The starting design is a nanobody that lays its CDR3 loop along a strand of its target, a MaoC-like domain-containing protein from Planococcaceae. Every structure and binding outcome here is a computational prediction, not a laboratory measurement.

The target sequence: MIELPTIIKNPIAPIDLVKYSGASGDFNEIHTVPAVAQSQGLSGIIVHGMFVMGWAAAAIEEWFPNQQLKSLSVRFQAVTHTETVLKITGTMLTENEGEVWIEDNQGNSKLKGAFVLKDSQK

The starting nanobody: QVQLVESGGGSVQAGGSLRLSCAASGSGIRVLLMGWYRQAPGKQRELVAAIISGGITDYADFVKGRFTISRDNAKNTVYLQMNSLKPEDTAVYYCKAILVSLSDDEEMSLYWGQGTQVTVSS

This is the structural model for those sequences.
């Protein structure tokens, strides 16, 4: 089991979520309109699941720049609000298989995932 | 348990056409995004085209109307029609899929295909 270097991401601004909604096609107003998010019991707007998973995938590529990701499967543990600092950590379980986690700076889990790298040495 | 099956690559002369196909096999999933990326020797992998749940499409600028992405939702299959091919389009083309579980919408997965070679001769 090998621990991977921690990656810290800059906080996500609300404008980034508006841009991502356009790029992703996810126009659910819980991502862009605070009053809609609050009417659904959230304290404010939340980050798209695909956006958070994208950060996990990017971290894996940063850890292994000479290998290709075959798959990443994640489970969302909690919503992520804007202006949240996120820490991305991971471990390798085998030569090609590992786990990835995303937490806020208070240790609250946002995402847990398992990934597989392509075997580049057939 | 999900597999991406790519087909349709090959060699063609400049000005010719090819049609790529990628099918996501598996049960209990819903497709959020399918798309095509390409990687030429010595270059980074780059987006070519993607289609998102709801039918919204995204094309890289270099496509300039030459390529069209389409989807058959019943088969979880995406197609890339490539017309007016140029030698600079030569690359390995990779299918990407982002999926959610029908039984647990907090689970999301990302898969990459094995890649299919497209070669455009001048």
């Amino acid at each position: 089991m090998i621990e991977l270097p921690t990656i810290i991401k800059n906080p996500i601004a609300p404008i980034d979520l508006v841009k991502y909604s356009g790029a992703s096609g996810d126009f659910n107003e819980i991502h862009t309109v605070p009053a809609v998010a609050q009417s659904q019991g959230l304290s404010g707007i939340i980050v798209h699941g695909m956006f958070v998973m994208g950060w996990a995938a990017a971290a894996i590529e940063e850890w292994f720049p000479n290998q290709q990701l075959k798959s990443l499967s994640v489970r969302f543990q909690a919503v992520t609000h804007t202006e949240t600092v996120l820490k991305i950590t991971g471990t390798m379980l085998t030569e090609n298989e590992g786990e990835v986690w995303i937490e806020d700076n208070q240790g609250n889990s946002k995402l847990k995932g398992a990934f597989v790298l392509k075997d580049s040495q057939k | 348990q999900v597999q991406l099956v790519e087909s349709g690559g090959g060699s063609v002369q400049a000005g010719g056409s090819l049609r790529l196909s990628c099918a996501a096999s598996g049960s209990g999933i819903r497709v959020l995004l399918m798309g095509w990326y390409r990687q030429a020797p010595g270059k980074q992998r780059e987006l070519v085209a993607a289609i998102i749940s709801g039918g919204i499409t995204d094309y890289a600028d270099f496509v300039k109307g030459r390529f069209t992405i389409s989807r058959d939702n019943a088969k979880n299959t995406v197609y890339l029609q490539m017309n007016s091919l140029k030698p600079e389009d030569t690359a390995v083309y990779y299918c990407k899929a982002i999926l959610v579980s029908l039984s647990d919408d907090e689970e999301m997965s990302l898969y990459w295909g094995q890649g299919t070679q497209v070669t455009v001769s001048s």

With each chain numbered sequentially, rather than by an antibody scheme, binder Glu106, Met108, Leu110 and Trp112 form backbone hydrogen bonds with target Phe76, Val74, Leu72 and Lys70, respectively. Beside this ladder, binder Ile98, Met108 and Leu110 cover a hydrophobic patch around target Met50 and Met53. Binder Asp104 and Glu106 make salt bridges with target Arg75, while the framework reaches target Gln68 and Lys118. This design is the first baseline, the best so far against which a trial is judged.

What does I98V/L110A do? It ranks far worse, and no reliable complex is predicted. In the baseline, binder Ile98 rests against target Met50 and Met53, and binder Leu110 also meets Met53. Both mutations shorten a hydrophobic side chain, probably leaving the patch poorly covered, though their effects cannot be separated.

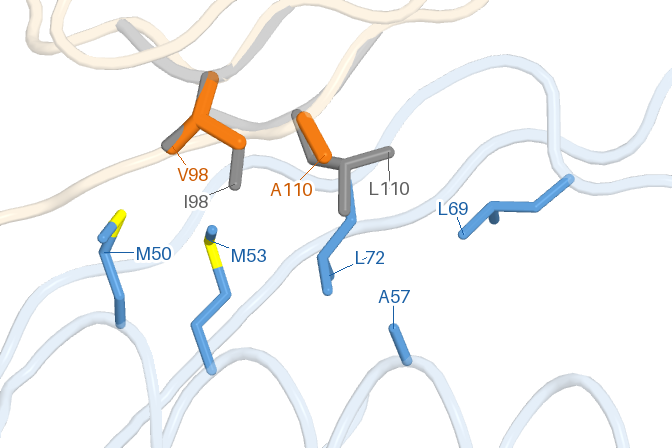
I98V and L110A overlaid on the baseline pose, with old side chains gray, new ones orange and target residues, including Met50 and Met53, blue. These views use one predicted model apiece and draw its polar contacts as dashes; the description keeps to bonds found in a majority of the models.

How does I52F/D104Q/E106F/E107Q fare? The calculation strongly disfavors it and settles on no clear pose. Binder Ile52 and Glu107 only graze the target in the baseline, but replacing Asp104 and Glu106 removes the charges that pair with target Arg75. That loss or the new aromatic bulk could be responsible.

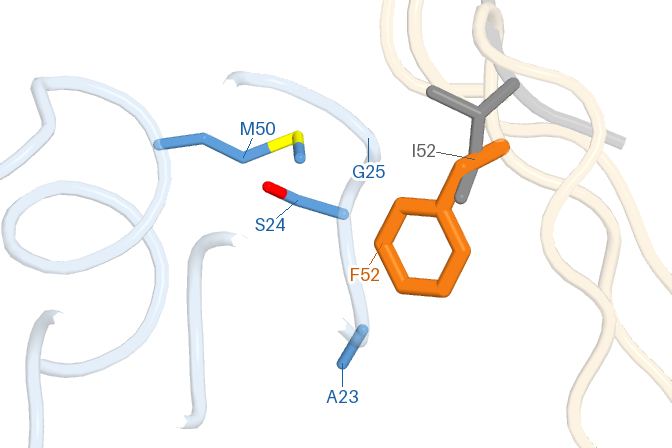
I52F near target Ala23, Ser24, Gly25 and Met50.

What about I56M/M108L/S109R/Y111F? This variant is predicted to bind far worse, and its placement is uncertain. Branched leucine may fit poorly where binder Met108 lies among target Gly49, Met50, Met53 and Phe76, and arginine may not reproduce binder Ser109's hydrogen bond to target Ser73. The other mutations alter residues touching target Phe27 and Ser71, so the cause stays open.

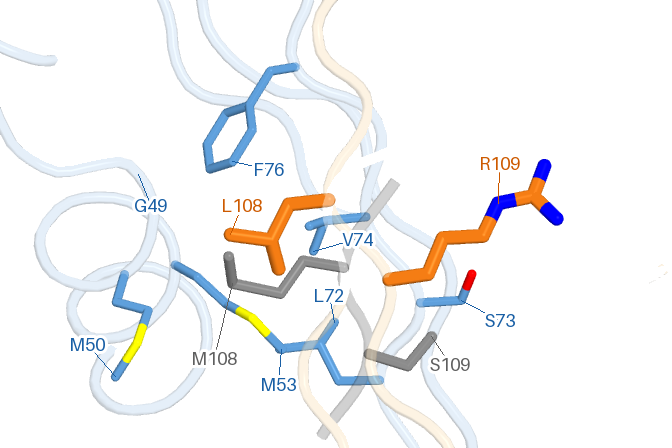
M108L and S109R with target Met50, Met53, Ser73 and Phe76.

Where does I52M/S53Y/E107T/M108W land? It ranks far worse, again without a dependable pose. Of the binder residues replaced, only Met108 is firmly engaged, in the hydrophobic patch. Still, the other mutations could create clashes or reshape the loops, so tryptophan cannot be singled out.

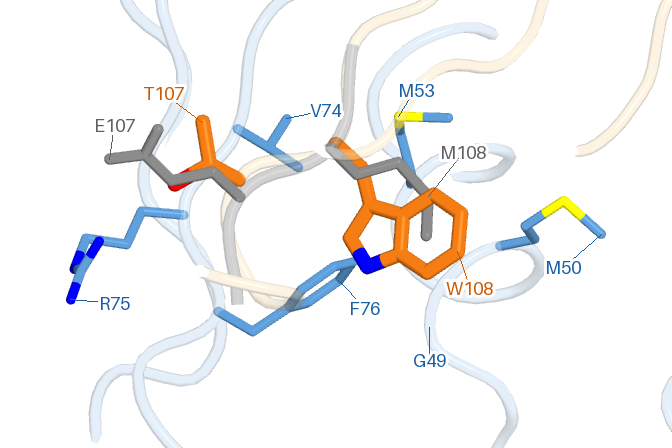
M108W and E107T overlaid on the baseline pose, near target Met50, Met53, Arg75 and Phe76.

What happens with V100Q alone? It is predicted to be beneficial and becomes the baseline. Neither valine nor glutamine at this CDR3 position keeps in touch with the target. Elsewhere, binder Tyr94 comes to rest on target Gln68, and binder Ser109 loses its hydrogen bond to target Ser73. These contacts do not clearly explain the gain, which may come indirectly through the loop's shape.

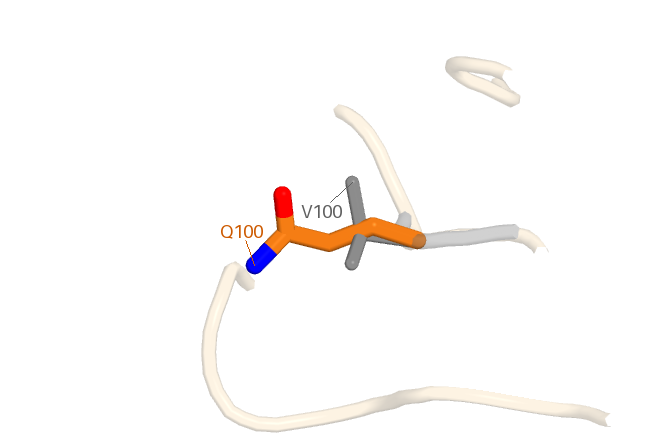
V100Q, with no target residue near enough to be drawn.

Does E107A/Y111F change the picture? The pair is predicted to be neutral, so the baseline stays. Binder Glu107 forms a salt bridge with target Arg75 in the current baseline, whereas alanine only brushes it. Phenylalanine lies against target Ser71 as tyrosine does, and binder Ser109 regains its hydrogen bond. Unless opposing effects cancel, neither that salt bridge nor the tyrosine hydroxyl seems to matter much.

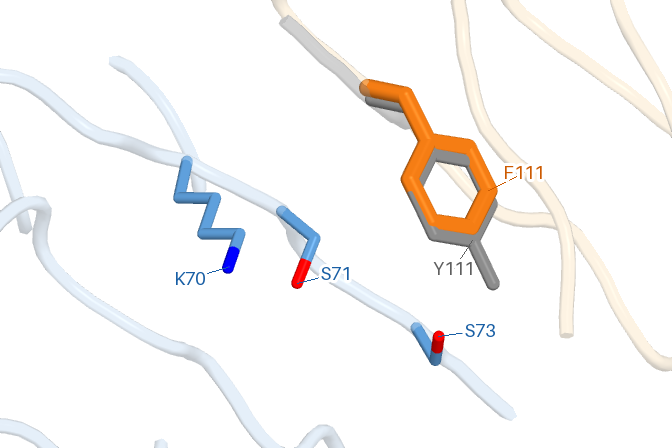
Y111F beside target Lys70, Ser71 and Ser73.

What comes of I56G/M108W? It ranks better, and both mutations are carried forward. Binder Trp108 keeps methionine's backbone bond to target Val74 and its contacts with Met50, Met53 and Phe76, while also reaching target Ile46 and Gly49. The broad ring plausibly fills the patch more fully.

Glycine may contribute too. Binder Ile56's faint contacts disappear and the surroundings shift: binder Asp58 takes over from Ile52 against target Ser24, while binder Leu32 and Gln39 let go of target Met50 and Gln68.

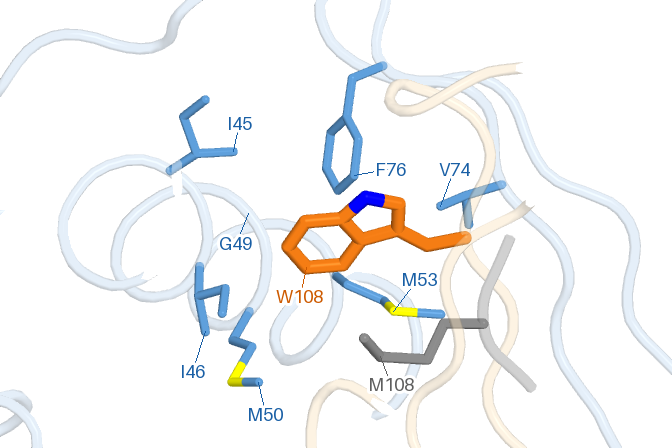
M108W among target Ile46, Gly49, Met50, Met53 and Phe76.

How does I52P/S53I/D58N/S109G compare? It is predicted to be strongly deleterious and is dropped. Binder Asn58 gains a hydrogen bond to the backbone of target Ala23, binder position 52 moves from target Asp26 to Ser24, and binder Ile53 finds no lasting partner. Binder Gly109 gives up serine's packing against target Ser73. Although framework bonds to target Gln68 appear, glycine may loosen the paired strand, or proline may distort CDR2.

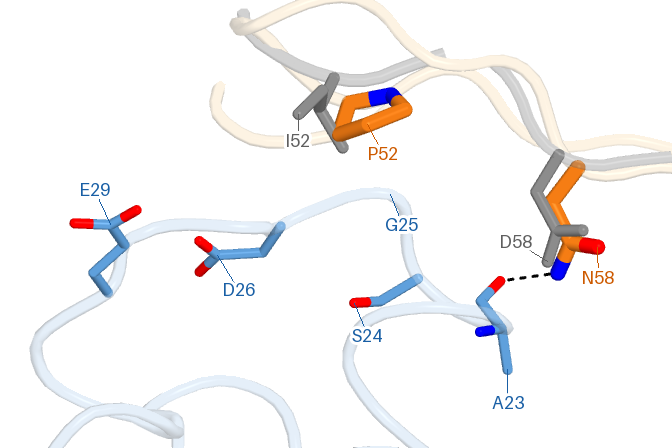
D58N and I52P by target Ala23, Ser24, Gly25 and Asp26.

And D58N/E106L/E107I/S109L? The calculation favors this set, which becomes the baseline. Binder Leu106 retains the backbone bond to target Phe76, and both it and Ile107 now lean on target Arg75, whose long side chain offers a hydrocarbon surface as well as a charge. Binder Leu109 takes serine's place against target Ser73, and binder Asn58 bonds to the backbone of target Ala23. Binder Leu32 returns to target Met50, though binder Trp108 leaves target Ile46. Improved packing along the strand is a plausible reason, but no mutation is isolated.

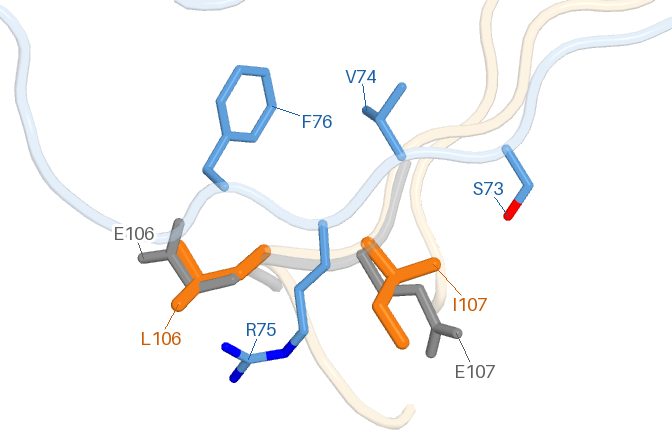
E106L and E107I along target Ser73, Val74, Arg75 and Phe76.

What is the effect of L109N/L110A? It is predicted to destabilize the complex severely, leaving no convincing pose. In the baseline, binder Leu109 touches target Ser73, and binder Leu110 pairs its backbone with target Leu72. Alanine could make that bond too, so lost bulk or a weaker tendency to form a strand is the likelier explanation. L110A has now appeared in two steep declines, although never alone.

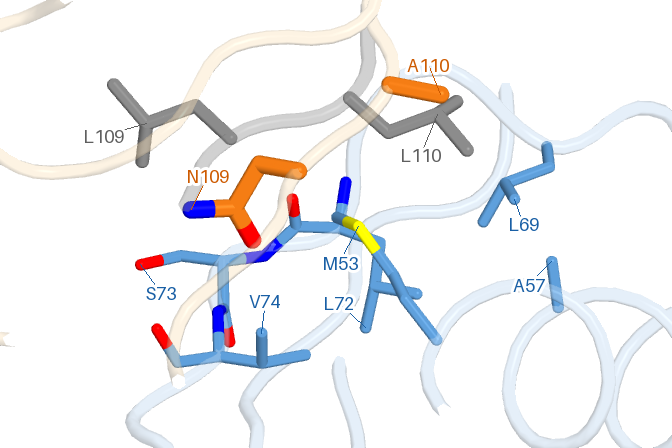
L109N and L110A overlaid on the baseline pose, near target Met53, Leu72 and Ser73.

What if the same positions take L109K/L110M? The variant ranks about the same and is not adopted. Binder Lys109 still lies against target Ser73. Binder Met110 keeps the backbone bond and reaches target Met53 and Ala57, while binder Arg45 slips off target Gln68. Position 109 thus seems able to tolerate a charge, and 110 another long hydrophobic side chain.

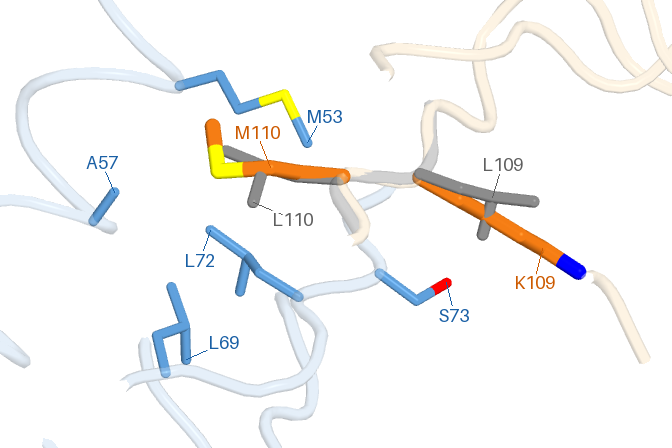
L109K and L110M with target Met53, Ala57, Leu72 and Ser73.

How does I98A/L106V turn out? It ranks far worse. Binder Ala98 still touches target Met50, and binder Val106 preserves leucine's contacts with target Arg75 and Phe76, so the local contacts explain little. Further away, binder Leu32 loses target Met50 and binder Gly113 loses its hydrogen bond to target Lys118. The smaller side chains may let the nanobody settle less snugly.

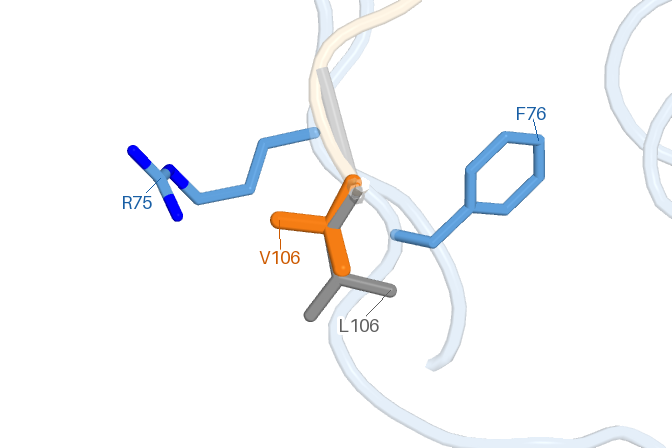
L106V next to target Arg75 and Phe76.

What does restoring two starting residues with L106E/W108M do? The result is predicted to bind worse. Binder Glu106 forms a salt bridge with target Arg75, and binder Met108 touches the same residues as tryptophan, but binder Leu33 parts from target Met50 and binder Asn58 from target Ala23. Leucine and tryptophan together appear to be worth more here than the recovered charge pair.

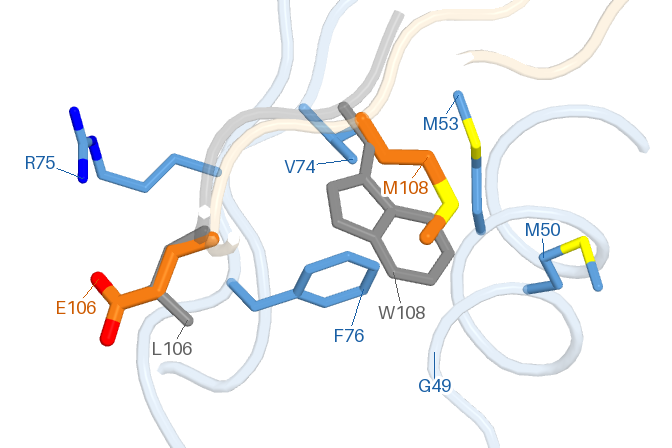
L106E and W108M with target Met50, Met53, Arg75 and Phe76.

Where does L33V/I107L rank? It ranks worse than the baseline. Binder Val33 maintains contact with target Met50, but binder Leu107 only skims target Arg75, where isoleucine sits firmly. Binder Arg45 is no longer close to the like charge of target Lys118, which evidently does not compensate. Isoleucine's branching near the backbone may suit this strand better than leucine's shape, though the smaller valine could also matter.

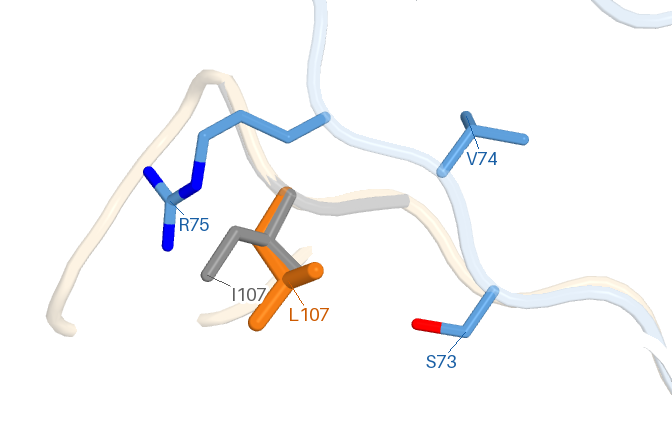
I107L beside target Ser73, Val74 and Arg75.

What follows from L33N/L110R? The calculation heavily disfavors it and cannot place the nanobody with confidence. Binder Leu33 lies on target Met50 in the baseline, and binder Leu110 belongs to the backbone ladder. Putting a polar amide and a positive charge beside the hydrophobic patch probably strips them of water without supplying partners.

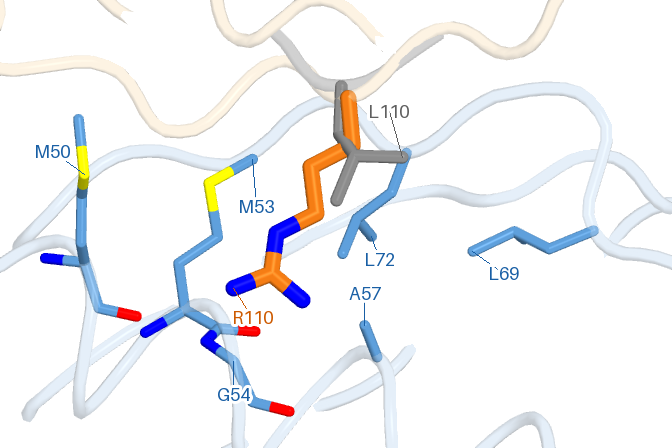
L110R overlaid on the baseline pose, near target Met53, Ala57, Leu69 and Leu72.

The best design overall carries I56G/D58N/V100Q/E106L/E107I/M108W/S109L. It ranks far better than the start, and its interface is predicted with confidence.

Its sequence: QVQLVESGGGSVQAGGSLRLSCAASGSGIRVLLMGWYRQAPGKQRELVAAIISGGGTNYADFVKGRFTISRDNAKNTVYLQMNSLKPEDTAVYYCKAILQSLSDDLIWLLYWGQGTQVTVSS

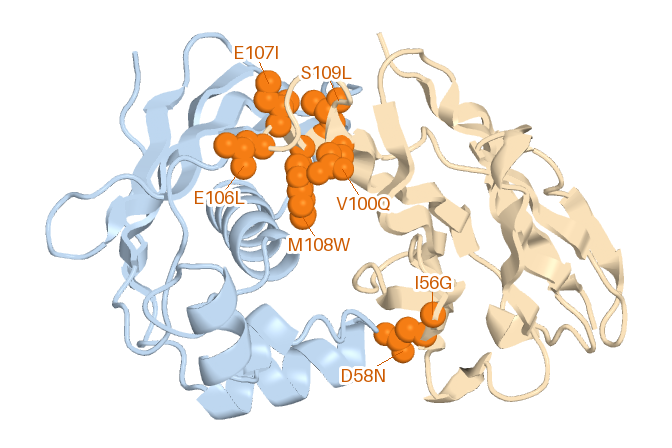
The final complex, with the target pale blue, the binder pale orange and side chains that differ from the start as orange spheres.

For this target, the predictions favor a binder that pairs its backbone with the strand from target Lys70 to Phe76, using binder positions 106, 108, 110 and 112. They also favor generous hydrophobic cover around target Met50 and Met53: tryptophan at binder position 108, leucine or methionine at 110, isoleucine at 98, and leucines at 32 and 33.

Around target Arg75, the preferred arrangement combines a salt bridge from binder Asp104 with packing from binder Leu106 and Ile107. At the edges, binder Asn58, Gln39 and Gly113 hydrogen-bond to target Ala23, Gln68 and Lys118. Binder position 109 appears to accept leucine or lysine, and 111 tyrosine or phenylalanine, while glutamine is favored over valine at 100 despite making no lasting contact.

The predictions disfavor combinations that shrink binder positions 98 or 110, put polar or charged groups at 33 and 110, or introduce glycine at 109 with proline at 52. Since most mutations arrive in groups, these preferences depend on context: the same tryptophan at 108 appears both in a sharply disfavored variant and in the best design.